The target is the N-glycosidase YbiA from Burkholderiaceae, or possibly one domain of it.

Target sequence: MRKVDNITAFFGADDVFSNWHVAPFTYHDVRFNCVEQFKMFSKARLFGDEEIAAKILAFPHPASQKALGRTVRDFKDSVWLAKRESIVFVGCREKFAQNPPLLKILLESAPTVLVEASPTDRTWGVGLNDRDPRITDPTKWRGRNLLGITLMRVRDQLSST

The starting design is a helical minibinder of 94 residues: MSFKEIRKYFEGEKSEAVKKALDALDKAVKENKTSPELREIAKKQVPNDPKLQLKALRAADMWELSNNIKDDKYTEEEKEELKEVIKRLAKEVQ

Here is the predicted structure of the unmutated complex.
Amino acid sequence: MRKVDNITAFFGADDVFSNWHVAPFTYHDVRFNCVEQFKMFSKARLFGDEEIAAKILAFPHPASQKALGRTVRDFKDSVWLAKRESIVFVGCREKFAQNPPLLKILLESAPTVLVEASPTDRTWGVGLNDRDPRITDPTKWRGRNLLGITLMRVRDQLSST
Amino acid sequence: MSFKEIRKYFEGEKSEAVKKALDALDKAVKENKTSPELREIAKKQVPNDPKLQLKALRAADMWELSNNIKDDKYTEEEKEELKEVIKRLAKEVQ
Repeated sequence: MRKVDNITAFFGADDVFSNWHVAPFTYHDVRFNCVEQFKMFSKARLFGDEEIAAKILAFPHPASQKALGRTVRDFKDSVWLAKRESIVFVGCREKFAQNPPLLKILLESAPTVLVEASPTDRTWGVGLNDRDPRITDPTKWRGRNLLGITLMRVRDQLSST
Repeated sequence: MSFKEIRKYFEGEKSEAVKKALDALDKAVKENKTSPELREIAKKQVPNDPKLQLKALRAADMWELSNNIKDDKYTEEEKEELKEVIKRLAKEVQ
């Protein structure tokens, strides 16, 4: 991760804030190895694709989990758009709540704005890499930064000890 | 897997819209179009039938995953998992 001005920019599985970062947690008696696994499992369940849901749990690598999530049956974009933010919020909350070393890093990132510096993801990231000079100016972002927003909401909720 | 090999899984396909989409994707592969461009071509070729559009998208997905398997940044375990995803897609379109 890279701190510049009032932001903390993150990208890649080595960054604690990435949904691909290995961080085991349990939710309703199902164990997940990262938020991506939880996100794609929840997507498969949302569309009733129990076969893909099971395979997502069996495949440990986030790239495979994402690829499986692309293959869910009966996918409807409007249904996914309505649910994806709450799903990712739950996954991130459990990840940090159940992993105290990661929770410390999340809480210590305050008061900076968390930014997913993904040059290719304009929904969850800002559509810019972490070295782009525009990354410190939200009016120049090419994406919505939904993951950064979600993580700051989780940070706020979990800071209430 | 080459795009020619991918098309073999569609040999029984009866939809002319899907056949036309496969022709357009084949051309795009020969022109070195990116995976996002292939997906947009699939959507454009089959705009009004979600089930048939999904079949066209599966050809683009199989191509993308086949290229990922060639990428040295993936471990052998990751490559084997991606091969299983390709097998699932192949069964879906037959």

The site spans helices and loops from D49 to F75 of the target. It includes acidic residues (D49, E51), basic residues (K55, K66, R70, R73) and nonpolar ones (I52, F59, A67, L68, F75). All structures and binding outcomes here are computed predictions, not measurements. Each trial mutates the working design, the best binder so far, and is compared with it.

## Trial 1: E78Y+R88K

E78Y+R88K is expected to weaken the complex with the target. In binder helix 5, an acid becomes aromatic and arginine becomes lysine. Neither this variant nor the starting design is placed reliably on the target, so contacts cannot explain the result.

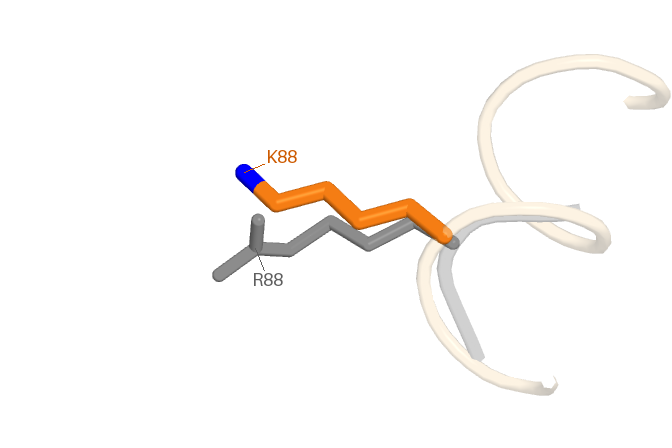
R88K, with the old binder laid onto the new pose and no target residue near enough to draw; close-ups show old side chains in gray, new ones in orange and target residues in blue. Only one of the repeated predictions is pictured each time, with dashes for its possible hydrogen bonds; the text counts only contacts that most of the models share.

## Trial 2: T75R+E78T

T75R+E78T likely gives a poorer binder than the working design. The pair adds a positive charge to a binder loop and removes a negative one from helix 5. The pose stays uncertain, and neither mutation can be singled out.

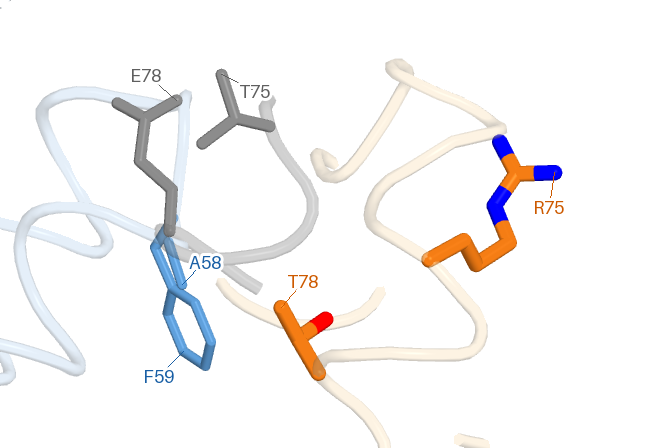
T75R+E78T with target A58 and F59, the old binder laid onto the new pose.

## Trial 3: E81R

With E81R, the binder is predicted to grip the target worse. This reverses a charge on helix 5, but there is no dependable pose to interpret.

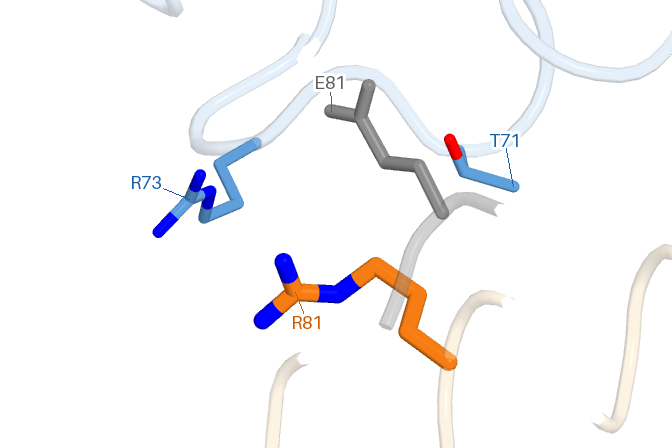
E81R with target T71 and R73, the old binder laid onto the new pose.

## Trial 4: E92T

E92T is expected to make the complex weaker. A small neutral side chain replaces an acid late in helix 5, and the binding geometry remains unresolved.

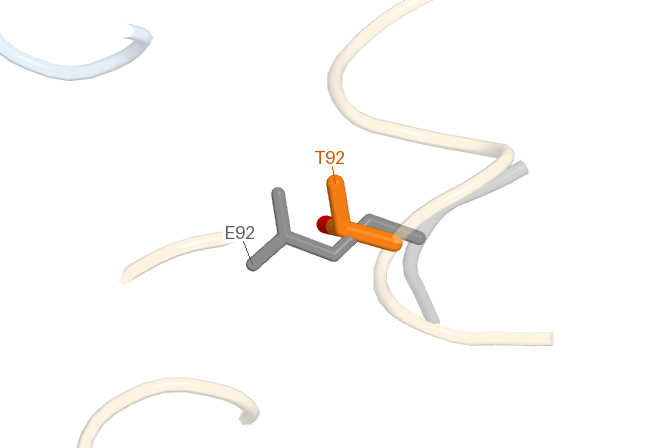
E92T, the old binder laid onto the new pose, with no target residue near enough to draw.

## Trial 5: E78Q

E78Q likely gives a far better binder and becomes the working design. The binder now takes a defined pose, with Q78 of helix 5 against target F59. Glutamine keeps the shape of glutamate without its charge, which plausibly suits an aromatic neighbor. Tyrosine and threonine are also neutral, so shape may matter too, although both were tested alongside another mutation.

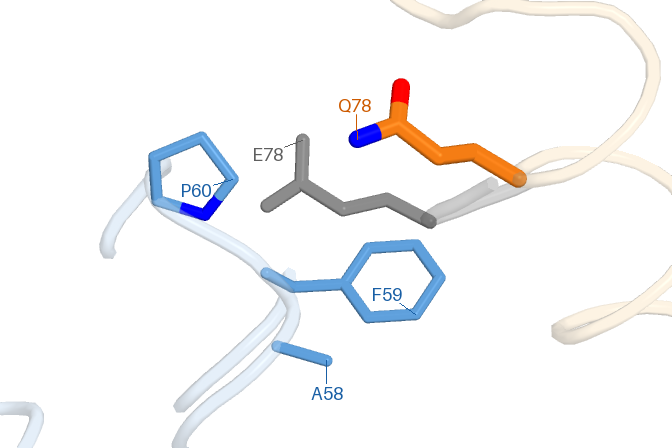
E78Q with target A58, F59 and P60, the old binder laid onto the new pose.

## Trial 6: P36D

With P36D, the modelled grip improves, and the mutation is kept. P36 in binder helix 3 has no lasting target contact, whereas D36 forms salt bridges with target K66 and R70. The gain probably comes from pairing an acid with this basic patch.

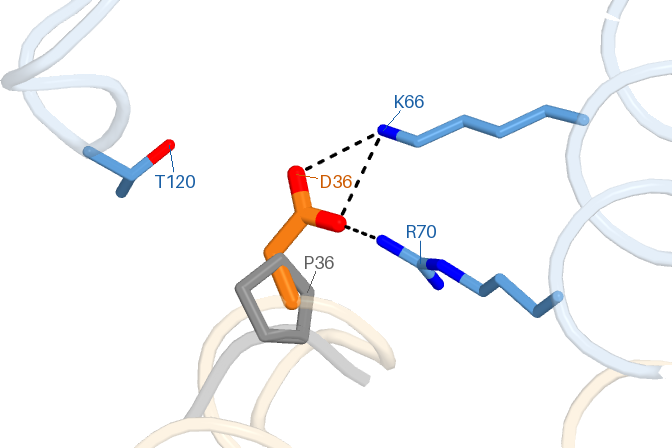
P36D with target K66, R70 and T120.

## Trial 7: E81D

E81D is expected to leave the complex about as strong, and is not kept. Either acid on helix 5 forms a salt bridge with target K55 and rests against F59, which may explain the tie despite some rearranged contacts elsewhere.

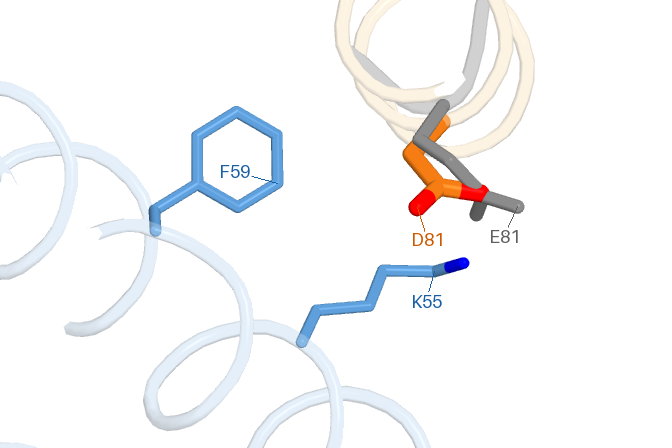
E81D with target K55 and F59.

## Trial 8: R39M

R39M likely gives a far poorer binder than the working design. R39 in helix 3 lies against target R70 despite their like charges, and methionine keeps that packing without the repulsion. Elsewhere, binder N68 loses a hydrogen bond to the backbone of target S64 and binder L82 leaves target L68, while other contacts form. These changes do not clearly explain so large a loss.

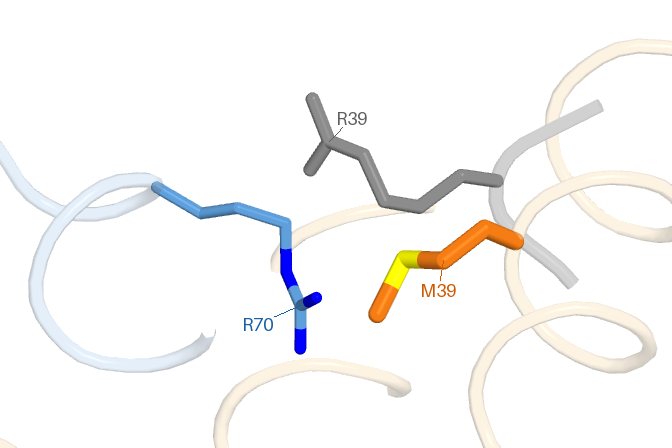
R39M with target R70.

## Trial 9: N68M+E81L

With N68M+E81L, the binder is predicted to grip better, and both mutations are carried forward. In helix 4, N68 hydrogen bonds to target S64, while M68 gives up that bonding and packs against S64 and A67. In helix 5, L81 loses the salt bridge to target K55 but lies against K55 and F59, and binder E84 now pairs with K55. Added nonpolar packing may outweigh the lost polar contacts, though neither mutation is tested alone.

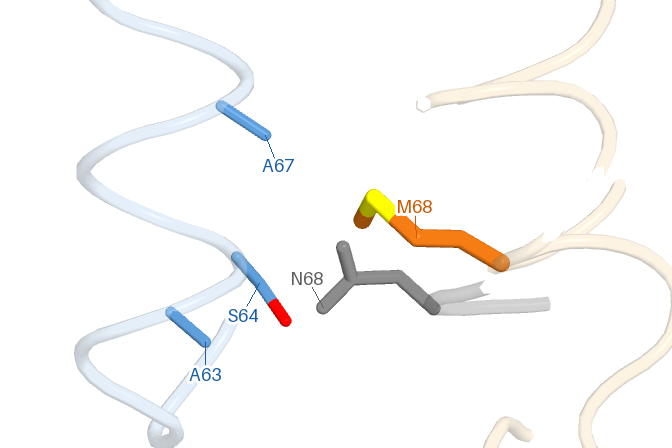
N68M with target A63, S64 and A67.

## Trial 10: T34S+R88E

T34S+R88E is expected to weaken the complex greatly. Binder loop position 34 has no persistent target contact before or after. R88 in helix 5 forms salt bridges with target D49 and E51, packs against I52 and hydrogen bonds to the T71 backbone. E88 retains none of this and the pose shifts, making the charge reversal the likelier cause.

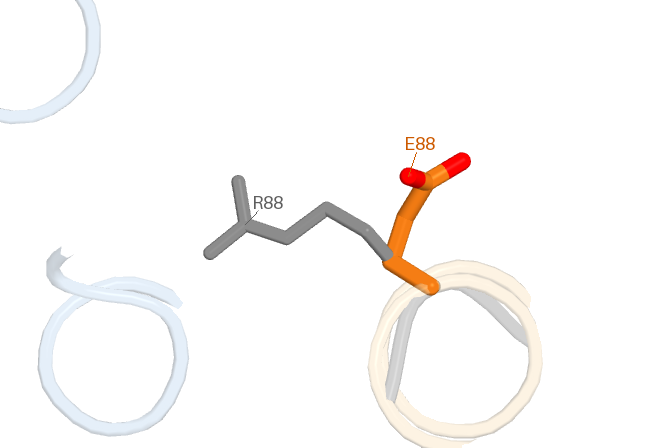
R88E, the old binder laid onto the new pose, with no target residue near enough to draw.

## Trial 11: D61E

D61E likely makes the binder far poorer. D61 in helix 4 only grazes target R70 and T71, yet with E61 the binder can no longer be placed with confidence. There may be no room for the extra methylene group, although the contacts do not establish this.

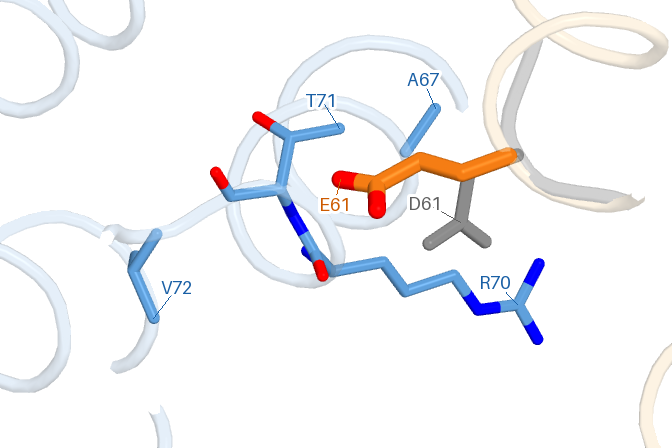
D61E with target A67, R70, T71 and V72, the variant laid onto the earlier pose.

## Trial 12: L81H

With L81H, the predicted grip is far worse. Leucine lies against target K55 and F59, whereas histidine contacts F59 and L68 and hydrogen bonds to S64. The pose shifts, and binder D36 loses its salt bridges to target K66 and R70. The polar ring appears to favor a different placement, whose new contacts do not repay those lost.

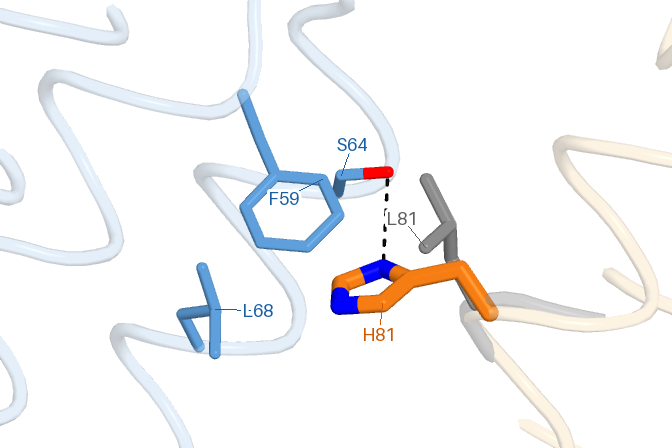
L81H with target F59, S64 and L68, the old binder laid onto the new pose.

## Trial 13: M68S+L81W

M68S+L81W is expected to give a much weaker complex. The short S68 loses methionine's packing against target S64 and A67, while W81 keeps target K55 and F59 and adds A58. Lost packing on helix 4, excess bulk on helix 5, or both could be responsible.

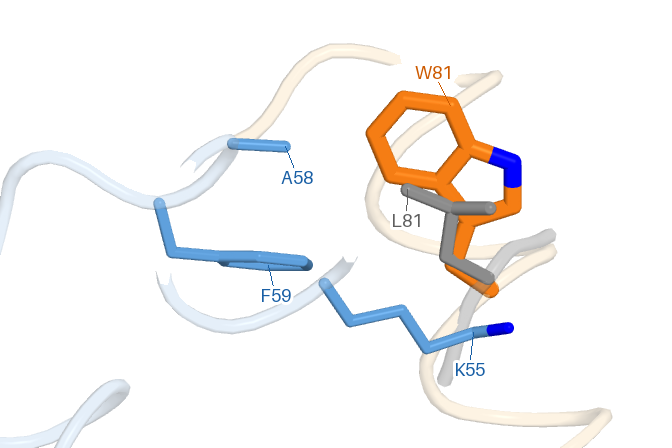
L81W with target K55, A58 and F59.

## Trial 14: R88E

R88E alone likely gives a far poorer binder than the working design. As in trial 10, position 88 loses its contacts, the pose shifts and binder D36 parts from target K66, so the loss does not require T34S. Target D49 and E51, which pair with arginine, probably repel glutamate.

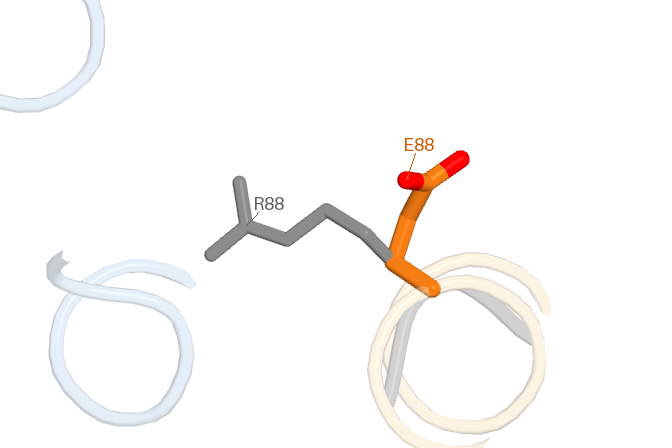
R88E, the old binder laid onto the new pose, with no target residue near enough to draw.

## Trial 15: K73T

With K73T, the modelled grip is about the same, and the working design stays as it is. K73 in a binder loop touches target H61 and threonine does not, suggesting that this contact contributes little.

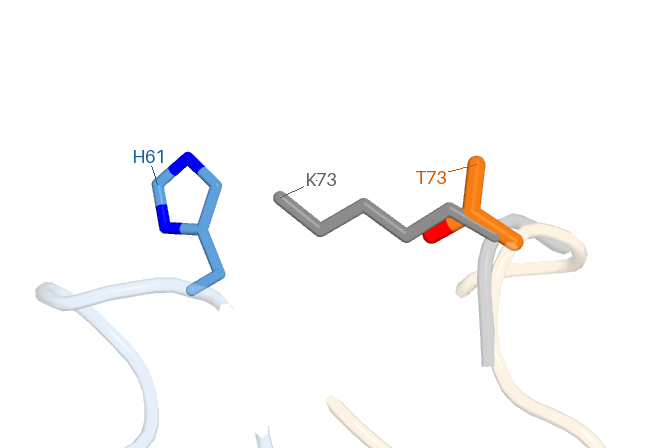
K73T with target H61.

## Trial 16: L89S

L89S is expected to weaken the complex sharply. L89 in helix 5 packs against target T71. With serine the binder adopts a different pose, where S89 makes a backbone hydrogen bond to target R144 and touches I149. Leucine's nonpolar bulk probably helps seat the helix at the original site.

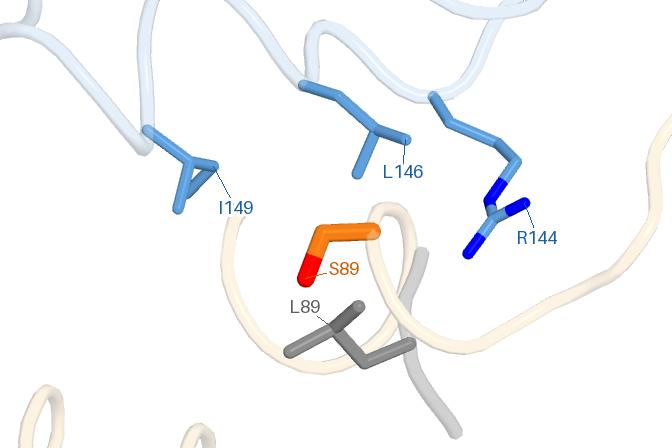
L89S with target R144, L146 and I149, the old binder laid onto the new pose.

## The final design and what the target favors

The best design is that of trial 9, carrying P36D+N68M+E78Q+E81L. It is predicted to bind far better than the start, with a confidently modelled interface.

Final sequence: MSFKEIRKYFEGEKSEAVKKALDALDKAVKENKTSDELREIAKKQVPNDPKLQLKALRAADMWELSNMIKDDKYTEEQKELLKEVIKRLAKEVQ

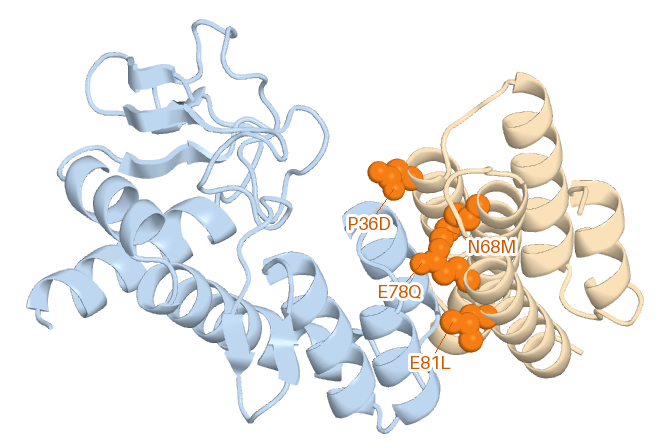
The final complex, with the target in pale blue, the binder in pale orange and side chains that differ from the start as orange spheres.

The predictions favor a binder whose helix 5 covers target F59 with uncharged side chains: glutamine at 78 and leucine at 81, the latter tested together with methionine at 68 on helix 4. Farther along helix 5, they favor arginine at 88 for target D49 and E51, and leucine at 89 against target T71. On helix 3, they favor an acid at 36 facing target K66 and R70, and arginine over methionine at 39.

Binder position 73 tolerates threonine. The changes predicted to cost most, besides R39M, are an acid at 88, serine at 89, histidine at 81, a longer acid at 61, and serine at 68 combined with tryptophan at 81.